Interviewer: The target is a response regulator receiver protein from Alphaproteobacteria.

Target sequence: MNAPRVLIVEDEAVIAMALEMFLEELGAQVVATAGNVQEALQKATSEDFDIAFLDINLNGQKAHVLPGVLERRHKPFAFVTGYGEQGVLEAHADAPVVAKPFSRDAISTALEKLKSRLPGGPIG

Starting minibinder: GRAEVRFELDEDEESPSIPGSSATVRLRDADGREMTLRHSASDLVILLNNPDIRVAFLERLARLVPGIDLDEAARQMEAIIAELRRLAAQ

Structure prediction before any mutation:
């Protein structure tokens, strides 16, 4: 697997920019971003990517369907959250959780966990 | 017209600390069209801690409003960063 291709779902521009920059420094390729629920559902359903970083609270609207969509497509994902959606987080307890505000190290840790879940991943 | 930028730190009157802070960036393009960007406390912490993200943010502003004075925008952003550091030291 070359660089993992990443979908970012995040409505706050500074946060999305930070995610993109950290992920690219860490060897991933951001291939799509989505800043609202409709765009997120379109891209989660149809875009060609390997993993995702998701904020499910988009402009005050909750996209609780996104984790299920990604699971059905077998796309590992992490939550990026500034609030406690405990029901959603508990339902997807295997997904890494990155609290906002995050560091590069927190993104690195989540990225490595997600990469290990990809077919033919770097773990041997 | 001239493209203009103004950064303003908005403080919570009941809790004027970094966790309660937000910022507003007001932009005006050469045609006089105005745009306002609002930034949460999380945004401000990320900007505070990451000089390379501050540079990328300024470059994004230049794409949103061609002709913006990037040196002036940078000076205003650094003034916000300095104020955030001063508040955090209290």
């Amino acid at each position: 697997m070359n660089a993992p291709r990443v979908l970012i779902v995040e409505d706050e521009a500074v946060i999305a920019m930070a995610l993109e920059m950290f992920l690219e420094e860490l060897g991933a390729q951001v291939v799509a971003t989505a800043g609202n629920v409709q765009e997120a559902l379109q891209k989660a359903t149809s875009e060609d990517f390997d993993i995702a970083f998701l904020d499910i609270n988009l402009n005050g609207q909750k996209a609780h369907v996104l984790p299920g969509v990604l699971e059905r497509r077998h796309k590992p994902f992490a939550f990026v959250t500034g609030y406690g959606e405990q029901g959603v987080l508990e339902a997807h307890a295997d997904a890494p959780v990155v609290a906002k505000p995050f560091s590069r190290d927190a993104i690195s840790t989540a990225l490595e966990k997600l990469k290990s879940r990809l077919p033919g991943g770097p773990i041997g | 017209g001239r493209a203009e930028v103004r950064f303003e730190l908005d403080e919570d009157e009941e809790s004027p600390s970094i966790p309660g802070s937000s910022a507003t960036v007001r932009l005006r393009d050469a045609d006089g069209r105005e745009m306002t960007l609002r930034h949460s406390a999380s945004d401000l912490v990320i900007l505070l801690n990451n000089p390379d993200i501050r540079v990328a943010f300024l470059e994004r502003l230049a794409r949103l409003v061609p002709g913006i004075d990037l040196d002036e925008a940078a000076r205003q952003m650094e003034a916000i960063i300095a104020e955030l550091r001063r508040l955090a030291a209290q």

Designer: All structures and effects of sequence changes here are inferred by computation, not measured.

Interviewer: The first candidate is A56Q. The binder's Ala56, in helix 2, rests against the target's Met17. Is predicted binding up, down or flat?

Designer: Down, by a lot. The model finds no reliable placement for the binder, so there are no new contacts to explain the drop. Ala56 stays.

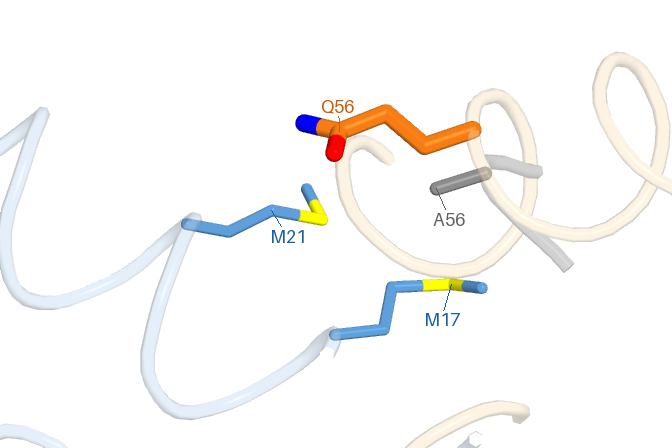
A56Q laid onto the earlier pose near Met17 and Met21, with the old side chain gray, the new one orange and target residues blue. The close-ups each come from a single predicted structure, whose polar contacts are dashed; some don't hold up in repeat predictions, and the text doesn't count them.

Interviewer: The binder's Ser42, in helix 1, touches the target's Pro101. What is the predicted effect of S42L?

Designer: Negative, and strongly so. No convincing complex forms. Leucine may be too bulky for a spot this close to the target's loop, so serine remains.

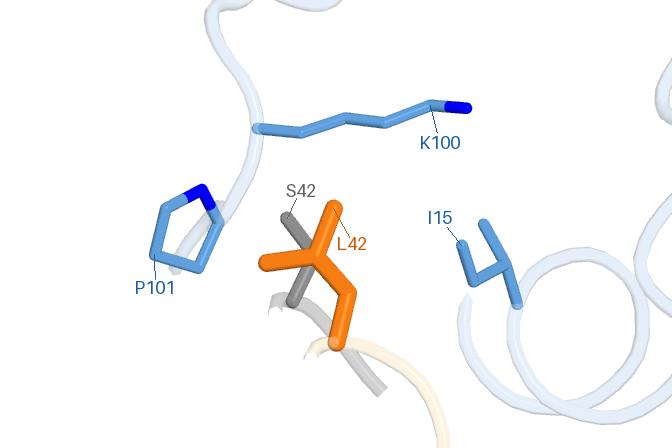
S42L with the target's Ile15, Lys100 and Pro101.

Interviewer: The binder's Asp43, also in helix 1, touches the target's Val14 and sits near its negatively charged Glu12. Imagine a version differing only by D43A. How would its affinity compare?

Designer: It is predicted to be higher, and this becomes the parent sequence. Ala43 contacts the target's Val14 and Ile15. The binder's Ser40 gains a backbone hydrogen bond to Glu12, though its Ile46 leaves Val14. Aspartate probably fits poorly, holding a charge near Glu12 with no hydrogen bond to compensate.

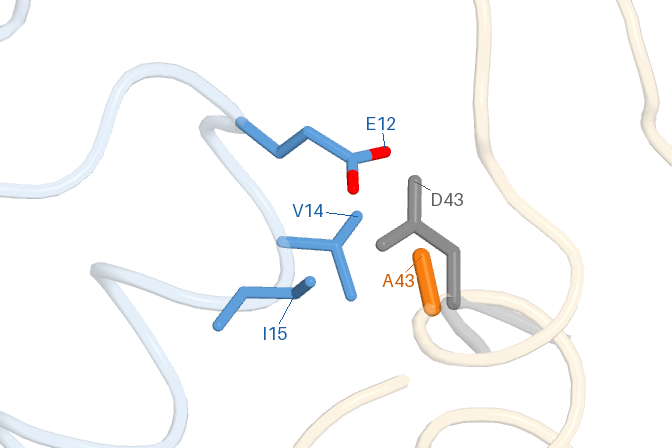
D43A with the target's Glu12, Val14 and Ile15.

Interviewer: The binder's Phe57, in helix 2, lies against the target's Val14 and Met17. Should F57Y be avoided?

Designer: Not necessarily; it is predicted to be neutral, and the parent sequence stands. Tyr57 keeps only Val14. The binder's Arg60 also loses Met17, while its Ile46 picks up the target's Pro101. These small shifts may cancel out.

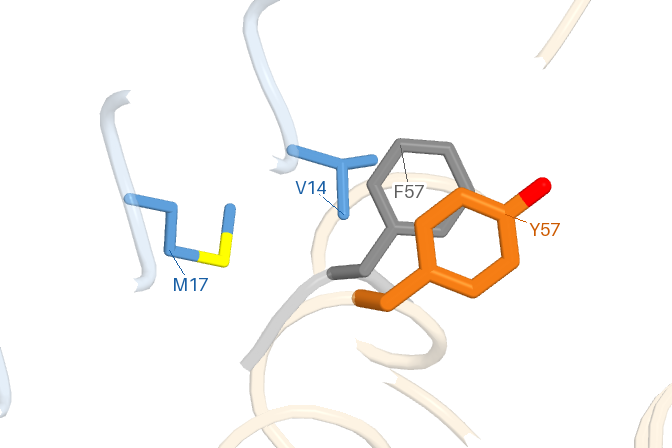
F57Y with the target's Val14 and Met17.

Interviewer: Next is A43E, replacing the binder alanine that touches the target's Val14 and Ile15. Up, down or flat?

Designer: Up in the prediction, giving a new parent sequence. Glu43 keeps both contacts, adds the target's Glu12, and hydrogen bonds to the backbone of its Ala13 and Val14. The binder's Ile46 regains Val14, while Ser40 gives up its backbone bond. Glutamate is one carbon longer than aspartate, which likely lets it reach the exposed backbone NH groups at the start of the target's helix. Those bonds seem to outweigh repulsion from Glu12.

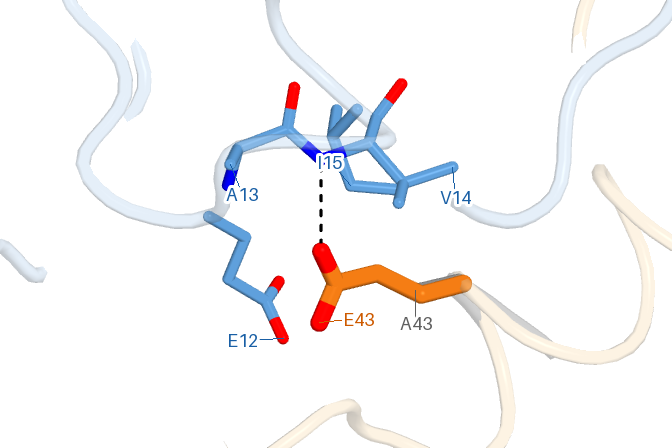
A43E with the target's Glu12, Ala13, Val14 and Ile15.

Interviewer: The binder's Glu11 is in a loop and has no lasting contact with the target. What is the effect of E11V?

Designer: Positive, by the prediction, so it joins Glu43 in the parent sequence. Val11 makes no stable contact either, and the interface doesn't explain the gain. An indirect effect on the binder's fold or net charge is possible.

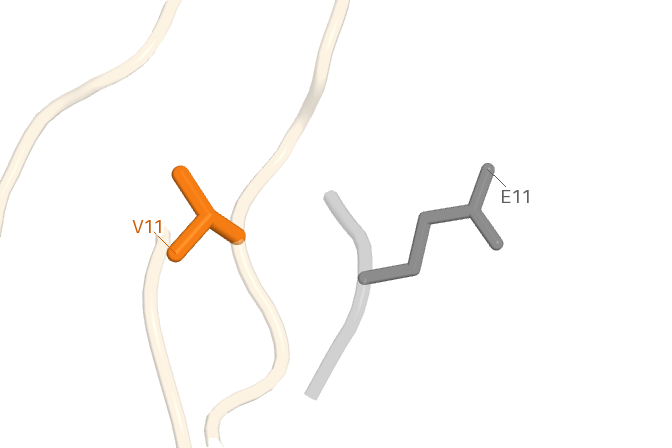
E11V, with the old binder laid onto the new pose and no target residue near enough to draw.

Interviewer: In this parent sequence, the binder's Phe57 touches only the target's Val14. How would a version with F57Q compare?

Designer: Predicted affinity is roughly unchanged, so phenylalanine stays. Gln57 touches Val14 and Met17, while the binder's Arg60 loses Met17. The binder's Glu43 adds a hydrogen bond to the target's Ile15 backbone, and its Asn50 and Asp52 form a hydrogen bond and a salt bridge, respectively, with the target's Arg104. These extras bring no net gain, but the aromatic ring appears dispensable.

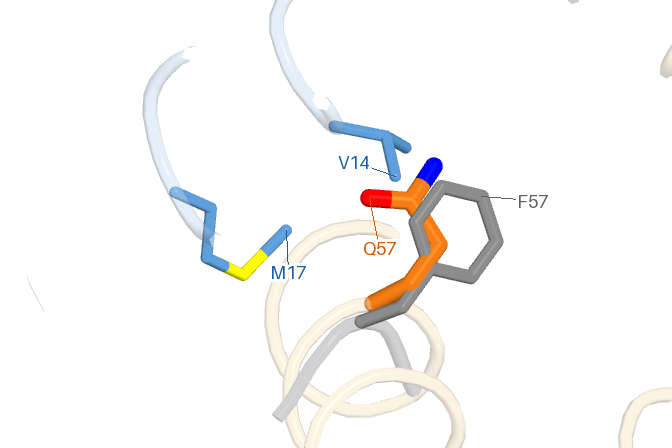
F57Q with the target's Val14 and Met17.

Interviewer: The binder's Ser40, in a loop, hydrogen bonds to the target's Glu12. Should S40D be avoided?

Designer: Yes, predicted binding drops, and it is not kept. Asp40 loses the bond and sets a negative charge beside Glu12. Serine's hydroxyl can donate a hydrogen bond to a carboxylate, whereas charged aspartate cannot, which probably accounts for the loss.

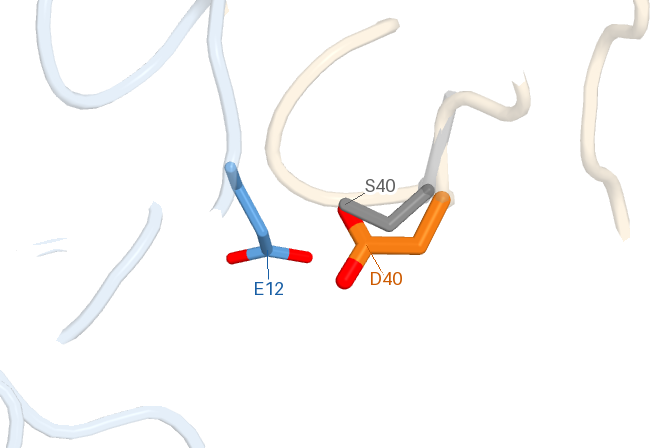
S40D with the target's Glu12.

Interviewer: The binder's Ile53, in helix 2, nestles among the target's Ala18, Met21 and Phe22. Up, down or flat after I53E?

Designer: Sharply down in the model, with no dependable pose. That patch is hydrophobic, and glutamate would presumably give up nonpolar packing while burying a charge. Isoleucine stays.

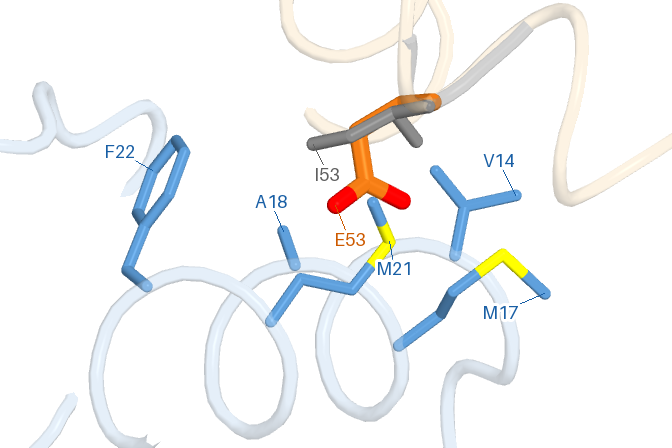
I53E laid onto the earlier pose, near the target's Ala18, Met21 and Phe22.

Interviewer: S40Y replaces the binder serine that bonds to the target's Glu12. A verdict on its predicted effect?

Designer: Negative, heavily, so it is dropped. Tyr40 only grazes Glu12. The binder's His39 and Phe57 gain contacts with the target's Val14 and Met17, respectively, but its Ser42 loses the target's Lys100. Tyrosine has a hydroxyl too, though probably held too far out to make serine's bond.

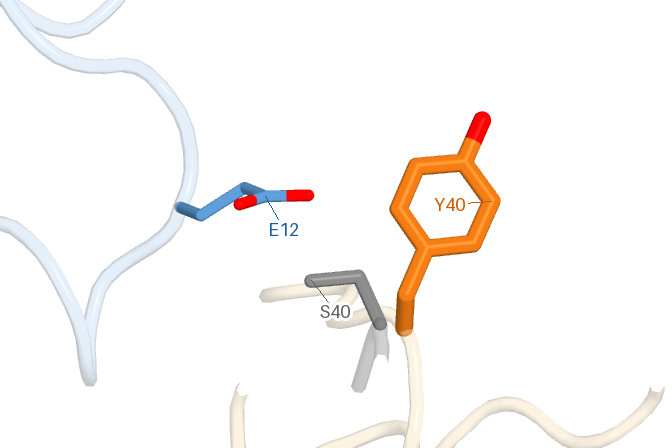
S40Y with the target's Glu12.

Interviewer: The binder's Glu43 touches the target's Glu12, Val14 and Ile15 and bonds to the backbone of Ala13 and Val14. How would affinity compare with E43H?

Designer: It is predicted to be far lower, and the binder has no settled position. Histidine's ring likely cannot reproduce the carboxylate's backbone bonds. Alanine lacks them too and fares reasonably, so the ring may also crowd the site. Glutamate remains.

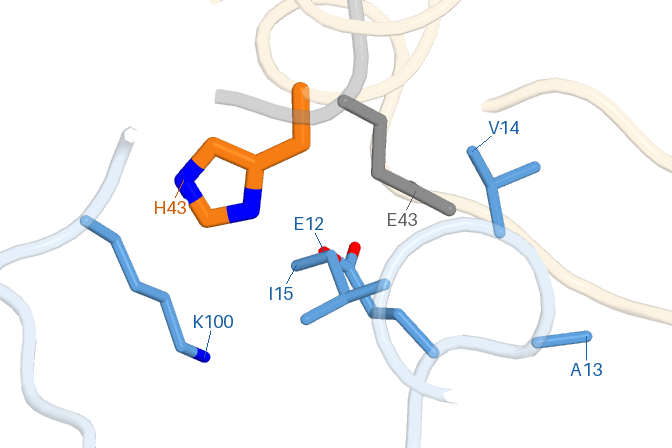
E43H with the target's Glu12, Ala13, Val14, Ile15 and Lys100.

Interviewer: E43K replaces that same binder glutamate, with its backbone bonds and its like-charged neighbor, the target's Glu12. Should it be avoided?

Designer: Yes, predicted binding falls steeply, and no trustworthy complex emerges. Lysine might seem a natural partner for Glu12, but it cannot accept hydrogen bonds from backbone NH groups, and the start of a helix generally disfavors positive charge. That may matter more here, and the parent sequence is unchanged.

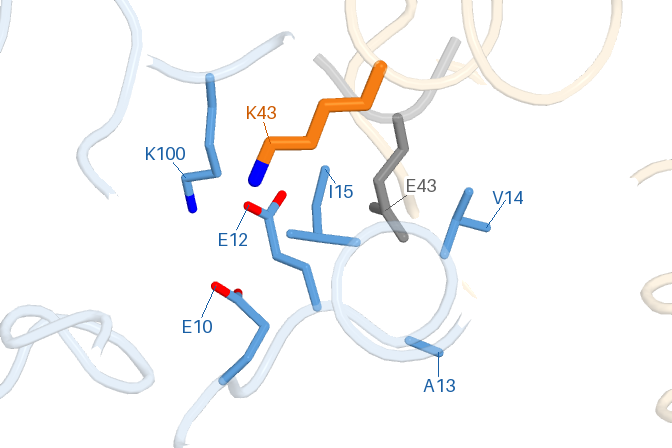
E43K laid onto the earlier pose, near the target's Glu12, Ala13, Val14, Ile15 and Lys100.

Interviewer: The binder's Val45, in helix 1, sits against the target's Pro101. Is binding up, down or flat with V45Y?

Designer: Far down, as computed, so valine stays. Tyr45 holds no consistent contact, and the binder's Ser42 loses both Lys100 and Pro101 on the target. The large ring seems to disrupt the close fit of helix 1 against that loop.

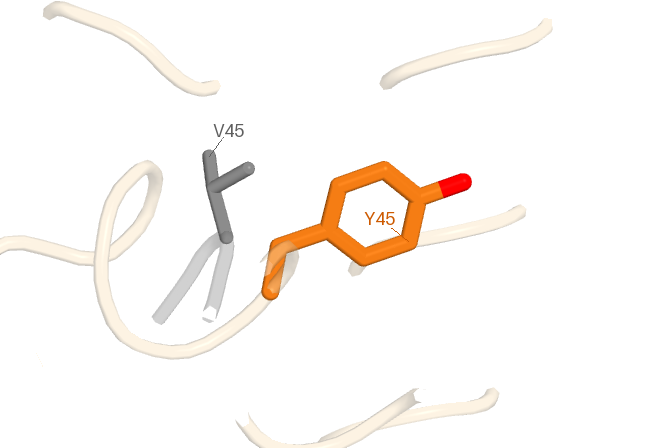
V45Y, with the old binder laid onto the new pose and no target residue within drawing range.

Interviewer: The binder's Leu47, further along helix 1, contacts the target's Val14. What does L47Y do?

Designer: Negative, with a large predicted loss, so Leu47 is retained. The model cannot place the binder with confidence. A rigid ring with a polar tip may not fit where leucine meets valine.

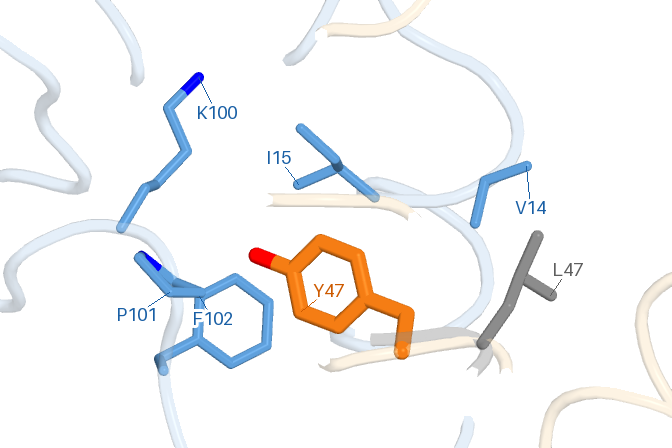
L47Y with the target's Val14, Ile15, Lys100, Pro101 and Phe102.

Interviewer: The binder's Ala56 now touches both Met17 and Met21 of the target. Imagine a version differing only by A56E. How does it compare?

Designer: Predicted affinity is comparable, and alanine stays. Glu56 keeps both methionines, the binder's Phe57 gains Met17, and its Arg60 forms a salt bridge with the target's Glu20. Glutamate is about as large as glutamine, so bulk alone cannot explain the A56Q result. The parent sequences also differ, leaving the cause open.

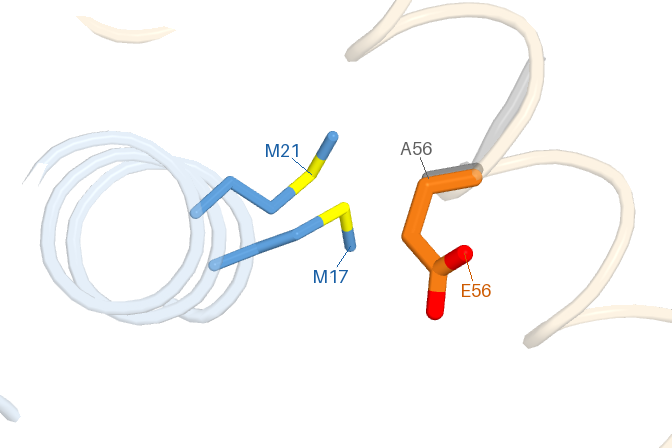
A56E with the target's Met17 and Met21.

Interviewer: S40K puts lysine in place of the binder serine that hydrogen bonds to the target's Glu12. Should it be avoided?

Designer: Yes, modelled binding drops a long way, and serine is kept. Despite the opposite charges, Lys40 hardly meets Glu12. The binder's Ile46 and Phe57 gain the target's Ile15 and Met17, respectively, but its Ser42 comes away from Lys100 and Pro101. The site appears to need a short hydrogen bond donor more than a complementary charge.

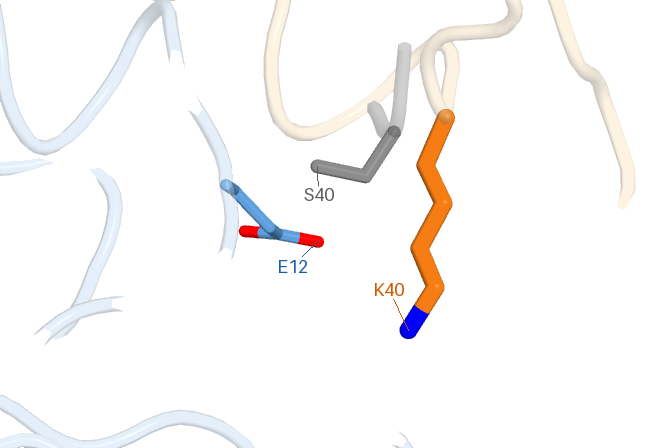
S40K with the target's Glu12.

Interviewer: Take I53D, at the binder isoleucine that contacts the target's Ala18, Met21 and Phe22. Up, down or flat?

Designer: Down severely in the prediction, without a credible pose, so it is set aside. Like glutamate, aspartate offers a charge to a nonpolar patch, and it has even less hydrocarbon to cover it.

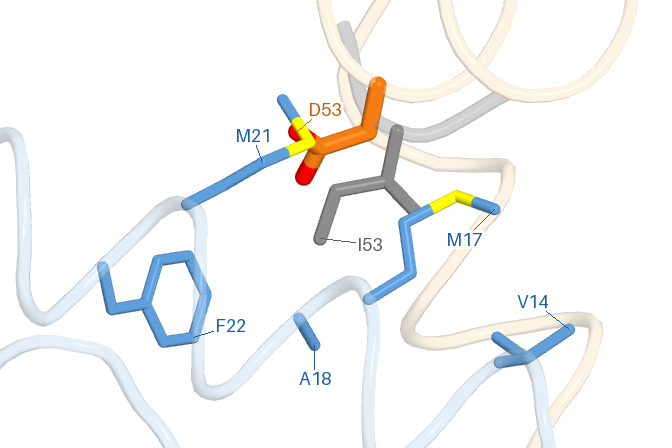
I53D laid onto the earlier pose, near the target's Ala18, Met21 and Phe22.

Interviewer: And I53S, at the same binder position facing those three target residues? In a word?

Designer: Negative, again by a wide predicted margin and with no reliable placement. Serine is uncharged, so losing isoleucine's hydrophobic bulk is probably enough to cause the drop. Ile53 remains.

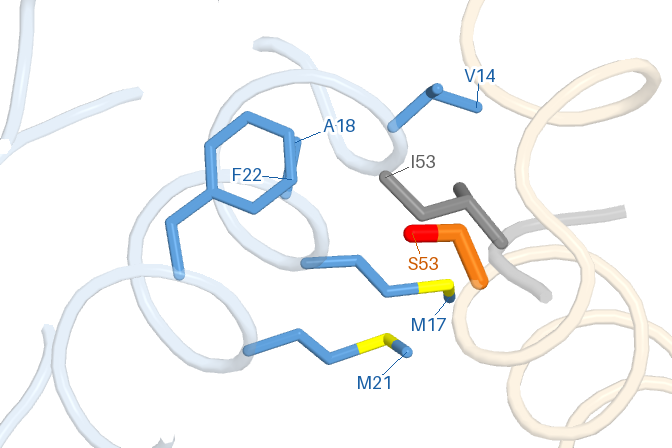
I53S laid onto the earlier pose, near the target's Ala18, Met21 and Phe22.

Interviewer: Which design comes out best overall?

Designer: The one carrying E11V+D43E, with position 43 reached by way of alanine. It is predicted to bind far better than the starting design, and its modelled interface is confident.

Final sequence: GRAEVRFELDVDEESPSIPGSSATVRLRDADGREMTLRHSASELVILLNNPDIRVAFLERLARLVPGIDLDEAARQMEAIIAELRRLAAQ

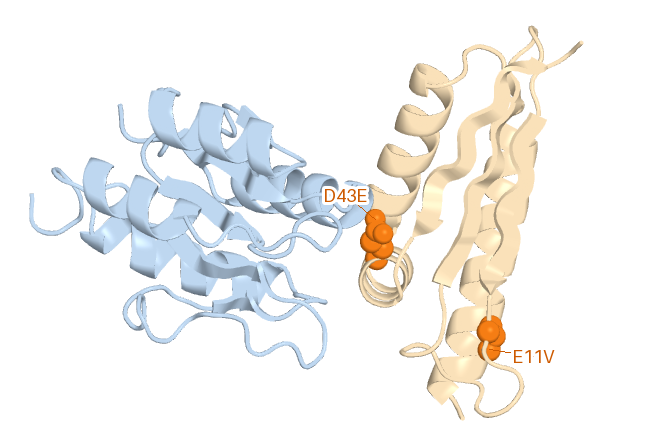
The final complex, with the target pale blue, the binder pale orange and the side chains of E11V+D43E as orange spheres.

Interviewer: What does this target want from a binder?

Designer: The predictions favor hydrophobic packing along the target's helix from Val14 to Phe22, with precise polar contacts at its start. On the binder, they favor Ile53 against the target's Ala18, Met21 and Phe22, and Leu47 against Val14. Compact Ser42 and Val45 suit the target's loop around Pro101. The binder's Ile46 bridges helix and loop, though no replacement tests it.

For polar contacts, they favor the binder's Ser40 donating to the target's Glu12, and its Glu43 reaching the backbone of Ala13 and Val14. Valine at binder position 11 helps for unclear reasons. Position 57 tolerates tyrosine or glutamine, and position 56 tolerates glutamate, though glutamine there fares badly in the starting design.

The predictions argue against polar or charged side chains at binder position 53, bulkier ones at 42, 45 and 47, aspartate, tyrosine or lysine at 40, and aspartate, histidine or lysine at 43. Near the target's Glu12, reach and hydrogen bond geometry appear to count for more than matching opposite charges.